The target is the plasmid maintenance system killer protein: MTKRDTKSIASFKCKKTEQIFNRNSVPKFQAIEKAALRKLDQISVSKDLNDLRTPPGNKLHPLSGDRKGQHAIKINDQWRVCFTWEDDQAHGVEIIDYH

The starting antibody Fv, numbered sequentially along each chain: VH: QVQLQQSDAELVKPGASVKISCKASGYTFTNYRIHWVKQKPEQGLEWIGYIDPKYGNTKYNEKFKGKATLTADKSSSTAYMQLNSLTSEDSAVYFCKMNKRHYWGQGTTLTVSS VL: DIVMTQSQKFMSTSLGNRVSVTCKASQNVMNMVAWFQQKPGQSPKTLIYSASNRLSGVPDRFTGSGSGTDFTLTINNVQSEDLAEYFCQQYFSFPYTFGGGTKLEIK

Nothing was measured in a lab: every structure and outcome here came from computational prediction.

## Candidate 1: heavy Y55P

Heavy Y55, in CDR-H2, rested against target K7. The Y55P variant's predicted grip tightened, making it the working design. The pose shifted: proline met target K3, heavy H35 hydrogen-bonded to target D88, and heavy T30's backbone bonded to target K7. The gain may have come from this repositioning more than from proline's own contact.

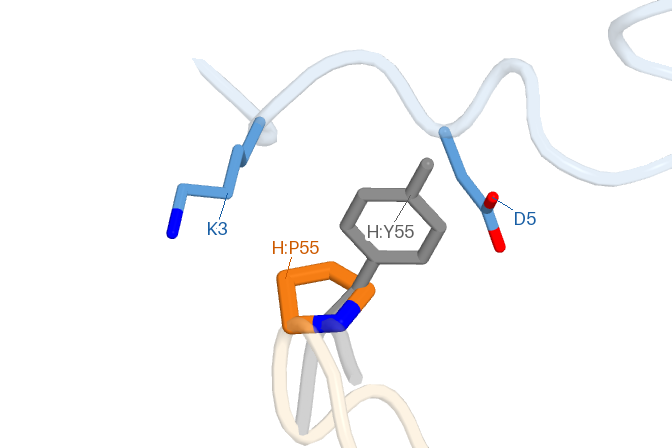
Heavy Y55P near target K3 and D5, with the old binder overlaid on the new pose (old side chain gray, new orange, target blue). Each close-up shows one of several predicted models, with close polar atoms joined by dashes; the text counts only contacts that most of the models share.

## Candidate 2: heavy P55Y, N57G and K100H, light M32Q

Heavy P55 touched target K3, heavy N57 grazed K3 and D5, heavy K100 contacted D87, and light M32 lay against L49 and W85. Together the edits improved predicted binding and were kept. The restored tyrosine spanned target R4 through K7, while light Q32 retained methionine's packing and added a hydrogen bond to the target W85 backbone. Either could have helped, but neither was isolated.

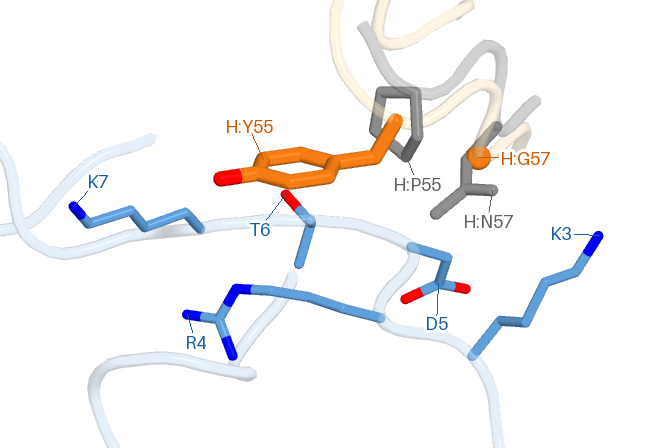
Heavy P55Y and N57G beside target K3 through K7.

## Candidate 3: heavy I34M, light F94R

Heavy I34 had no steady contact. Light F94, in CDR-L3, packed against target K47 and D48, its backbone bonding to D48. Predicted affinity increased, and both edits were carried forward. Light R94 kept those contacts and added salt bridges to target D48 and D51, while heavy M34 stayed off the target. Charge pairing was the likelier explanation, though an indirect effect of methionine remained possible.

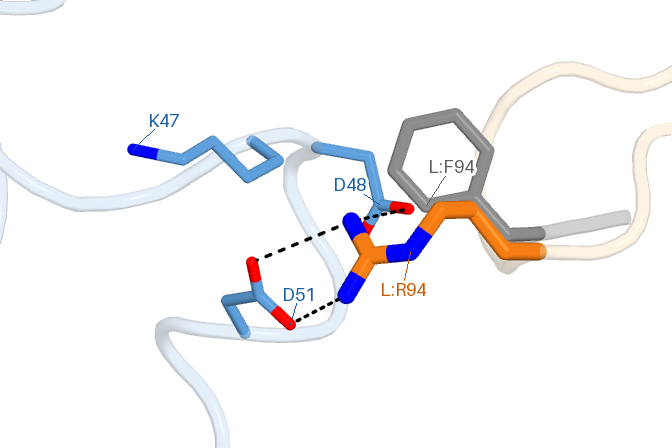
Light F94R with target K47, D48 and D51.

## Candidate 4: light Q32A and R94Y

Light Q32 contacted target L49 and W85, and light R94 bridged to D48 and D51. With both replaced, the binder was expected to hold far more loosely than the working design, which stood. No reliable pose emerged. Alanine lacks glutamine's reach and tyrosine lacks arginine's charge, so either loss could have mattered.

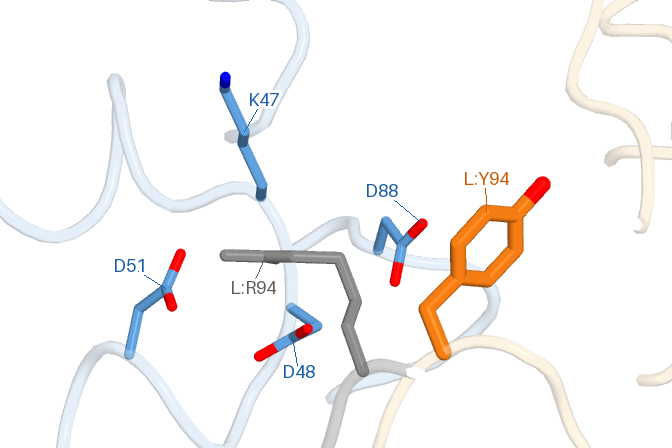
Light R94Y with target K47, D48, D51 and D88.

## Candidate 5: light S93Y and Y96E

Light S93 hydrogen-bonded to target N50, and light Y96 to D48. The modelled grip loosened greatly, and the edits were dropped. In a different pose, light Y93 had no steady partner and light E96 sat near target D87. Lost hydrogen bonds and repulsion between acids were plausible causes.

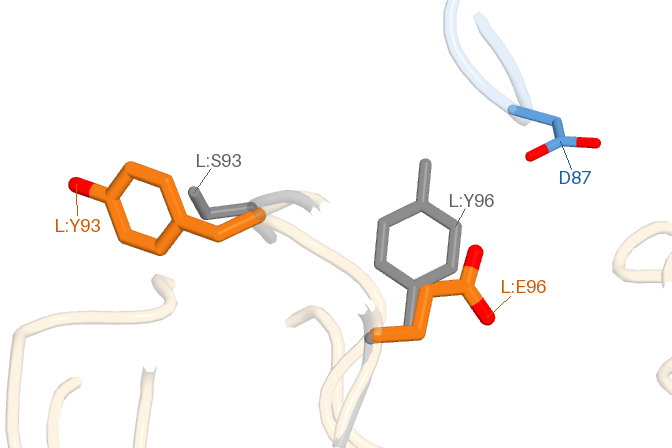
Light Y96E and S93Y with target D87, the old binder overlaid on the new pose.

## Candidate 6: light N31Y and R94N

Light N31, in CDR-L1, hydrogen-bonded to target H71, and light R94 paired with D48 and D51. The edits weakened predicted binding and were discarded. Light Y31 spread across target P62, K68, G69 and H71, but light N94 kept only the backbone bond to D48. The added packing apparently could not replace the salt bridges.

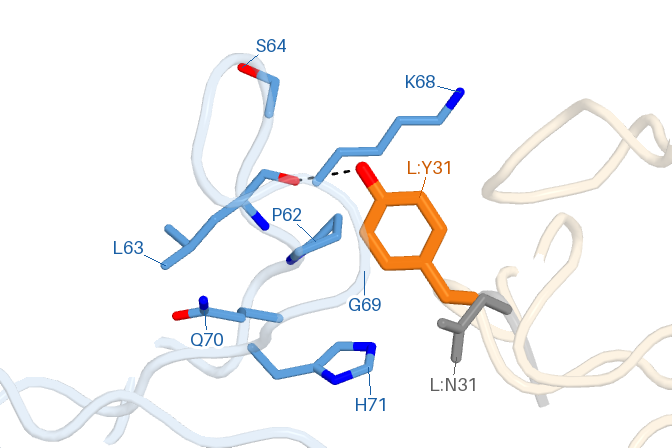
Light N31Y beside target P62, L63, K68, G69 and H71.

## Candidate 7: heavy H35N, light N31W

Heavy H35 hydrogen-bonded to target D88, and light N31 to H71. Computed affinity fell sharply, so the working design stayed. Tryptophan covered much the same patch as tyrosine had, while heavy N35 lost steady contact. Asparagine may have been too short to reach target D88, though tryptophan's bulk could also have cost something.

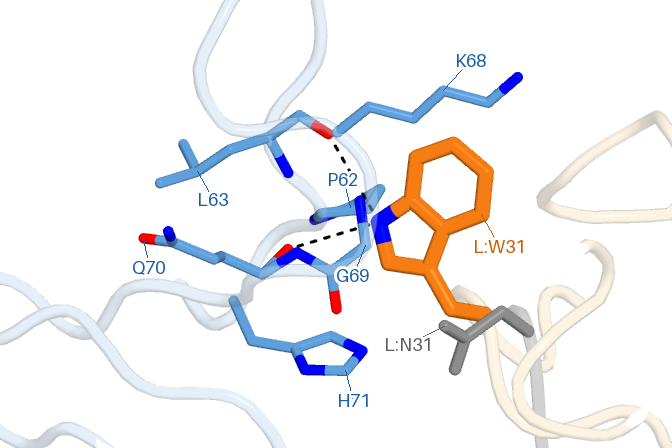
Light N31W beside target P62, L63 and K68 through H71.

## Candidate 8: heavy P53V and Y55W, light Q32V and N53T

Heavy P53 had no steady contact, heavy Y55 lay along target R4 to T6, light Q32 met L49 and W85, and light N53 brushed E86. Once these edits were made, the predicted hold was far looser, and none was kept. Without a dependable pose the cause was unclear, although light Q32 had again been replaced.

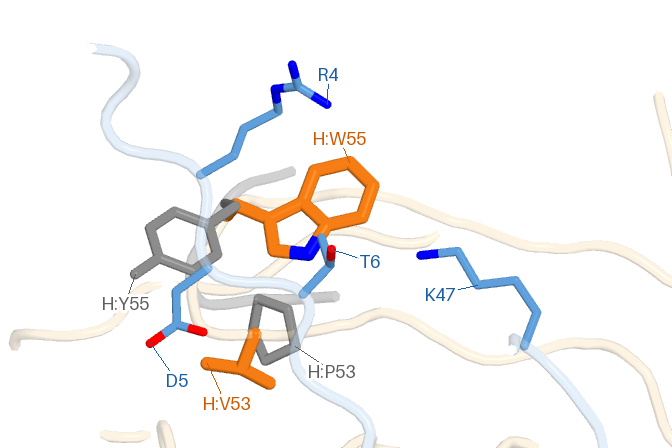
Heavy Y55W and P53V with target R4, D5, T6 and K47.

## Candidate 9: light N31Y and Y49N

Light N31 bonded to target H71, and framework residue light Y49 leaned on E86. The predicted grip neither tightened nor loosened, leaving the working design unchanged. Light Y31 again covered the patch around target P62, and light N49 hydrogen-bonded to E86. Tyrosine's tolerance here pointed to light R94N as candidate 6's likelier problem.

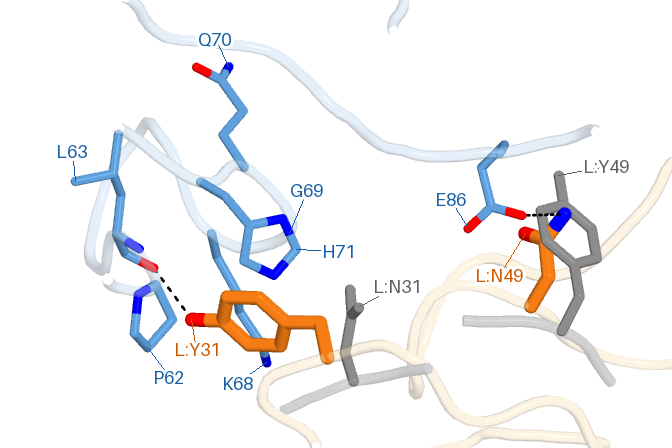
Light N31Y and Y49N with target P62, K68, H71 and E86.

## Candidate 10: heavy G57H, light R94G

Heavy G57 shared a backbone hydrogen bond with target R4, and light R94 bridged to D48 and D51. The pair greatly weakened modelled binding and was dropped. Heavy H57 lost steady contact, and light G94 retained only its backbone bond. Both losses probably counted, and glycine may have allowed a close approach that histidine could not.

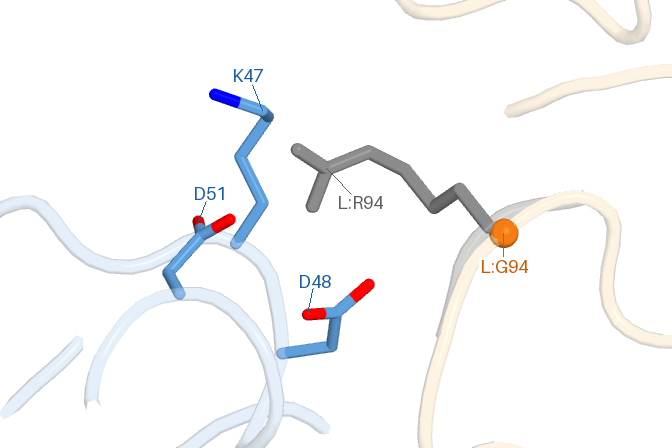
Light R94G with target K47, D48 and D51.

## Candidate 11: heavy D52E, light Q32V

Heavy D52 bonded to target T6's side chain and backbone, and light Q32 to the W85 backbone. Predicted affinity decreased steeply, and neither edit was retained. Heavy E52 gained a salt bridge to target K47 but lost the T6 side-chain bond, while light V32 only skimmed L49 and H71. One new charge pair seemingly could not offset those losses.

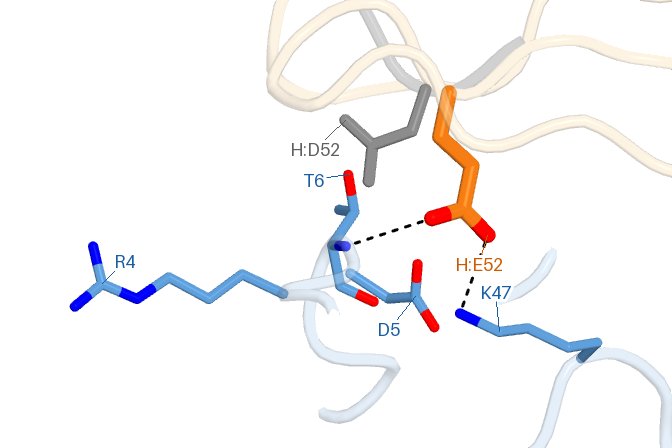
Heavy D52E with target R4, D5, T6 and K47.

## Candidate 12: heavy G56A

Heavy G56 grazed target K3 and R4. With alanine there, the binder was expected to hold about as tightly as the working design, which remained. The methyl group rested on target K3, probably too peripheral a contact to matter.

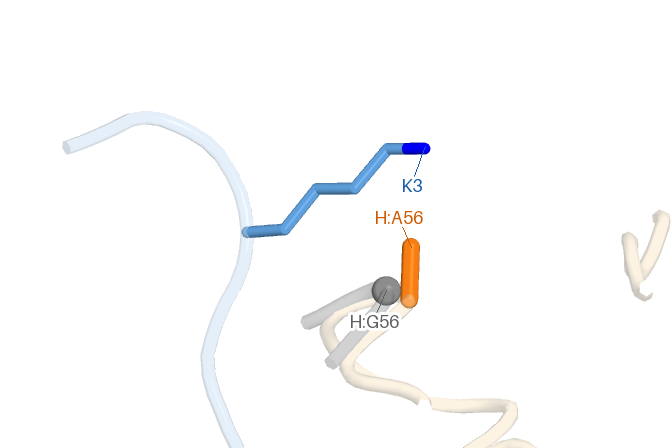
Heavy G56A beside target K3.

## Candidate 13: heavy Y50S, light Y91T

Heavy Y50 only brushed target D5 and K47, as light Y91 did D48. The computed grip tightened, and this became the working design. Neither smaller residue made a substantial contact, but heavy R33 gained a salt bridge to target D5 while giving up bonds to S8 and D88. Removing bulk may have let that arginine resettle, though the contacts did not clearly explain the gain.

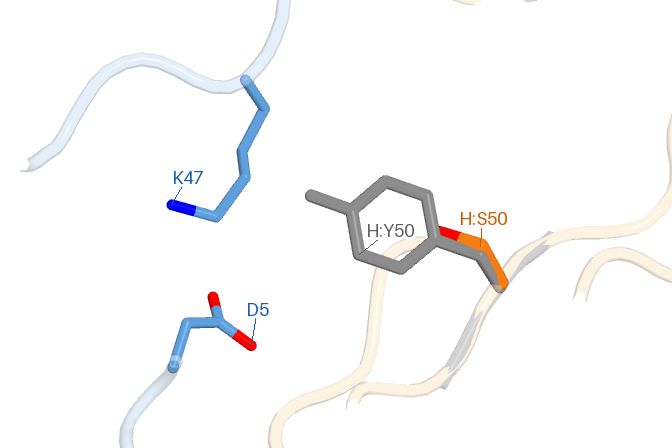
Heavy Y50S with target D5 and K47.

## Candidate 14: heavy Y55W

Heavy Y55 packed against target R4 and T6. Y55W had no appreciable effect on predicted binding and was not adopted. Tryptophan kept both contacts and added a backbone bond to target R4. Either ring seemed adequate, making this edit an unlikely cause of candidate 8's drop.

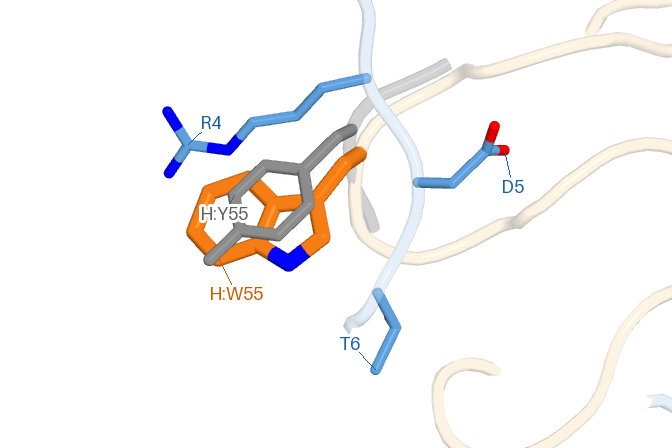
Heavy Y55W with target R4, D5 and T6.

## Candidate 15: heavy T58I

Heavy T58 had only a glancing contact with target D5. Modelled affinity was maintained, and the working design stayed. Isoleucine was just as marginal, presumably leaving its hydrophobicity little to act on.

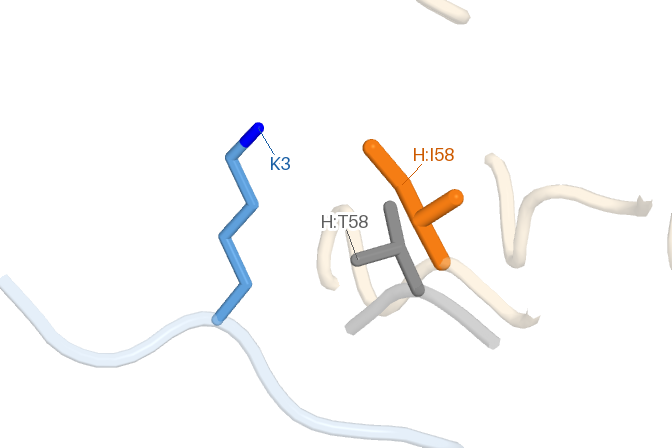
Heavy T58I with target K3.

## Candidate 16: light Q32D

Light Q32 packed against target L49 and W85 and bonded to the W85 backbone. Once Q32D was made, the predicted hold was far looser, so glutamine stayed. Aspartate scarcely reached target L49, and neighboring contacts disappeared too. This lone edit showed the position's importance: long, neutral methionine and glutamine reached the hydrophobic patch, whereas alanine, valine and aspartate were probably too short.

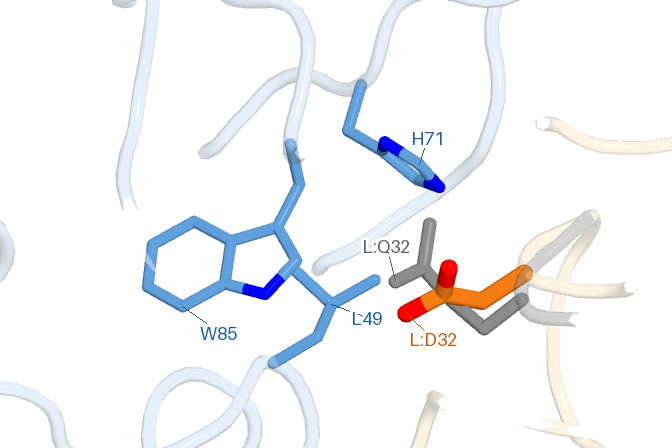
Light Q32D with target L49, H71 and W85.

## Candidate 17: heavy Y55D, light F92I

Heavy Y55 lay on target R4 and T6, and light F92 on L49, N50 and R53. The predicted grip loosened greatly, and the edits were dropped. The pose shifted, heavy D55 barely met target T6, and light I92 lost R53. Either ring's broad surface may have been missed, and heavy R33's salt bridge to target D5 also vanished.

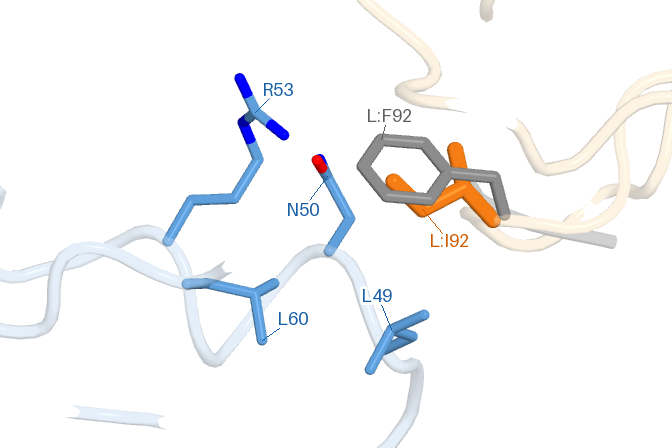
Light F92I with target L49, N50, R53 and L60.

## Candidate 18: heavy R101P, light N31G, Y49I and S93E

Heavy R101 grazed target D87, while light N31, Y49 and S93 contacted H71, E86 and N50, respectively. The set weakened predicted binding and was discarded. The first three positions lost most or all contact. Light E93 still bonded to target N50, but light R94 lost its bridge to D51, perhaps because of the neighboring acid. No single cause could be separated.

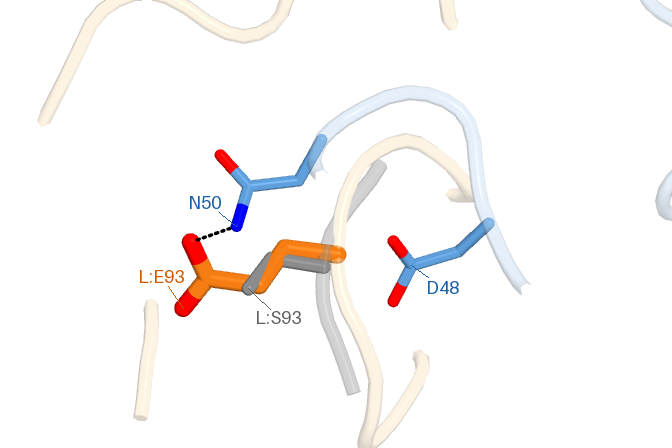
Light S93E with target D48 and N50.

## What the predictions favored

Candidate 13 was the best overall, predicted to bind far better than the start, with a confidently modelled interface. It carried heavy I34M, Y50S, N57G and K100H, plus light M32Q, Y91T and F94R.

Its sequence: VH: QVQLQQSDAELVKPGASVKISCKASGYTFTNYRMHWVKQKPEQGLEWIGSIDPKYGGTKYNEKFKGKATLTADKSSSTAYMQLNSLTSEDSAVYFCKMNHRHYWGQGTTLTVSS VL: DIVMTQSQKFMSTSLGNRVSVTCKASQNVMNQVAWFQQKPGQSPKTLIYSASNRLSGVPDRFTGSGSGTDFTLTINNVQSEDLAEYFCQQTFSRPYTFGGGTKLEIK

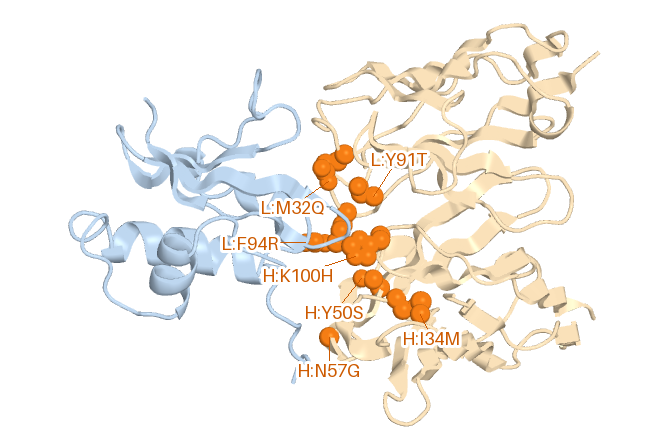
The final complex, with the target pale blue, the binder pale orange and side chains changed from the start as orange spheres.

On the light chain, the predictions favored a long, neutral hydrogen-bond donor at 32 for target L49 and W85, and arginine at 94 for target D48 and D51. They also supported keeping light F92 against target L49, N50 and R53, with light S93 and Y96 bonding to N50 and D48.

On the heavy chain, the favored arrangement held target R4 to T6 with R33, D52, an aromatic at 55 and glycine at 57. Heavy H35 and H100 supplied hydrogen bonds to target D88 and D87. Smaller residues at heavy 50 and light 91 helped as a pair. Most of these preferences came from combined edits, so light 32 had the firmest support.

The predictions argued against shortening light 32, removing the charge at light 94, or placing acids in CDR-L3 near the target's aspartates. Extra bulk at light 31 or heavy 55, 56 and 58 brought no predicted gain.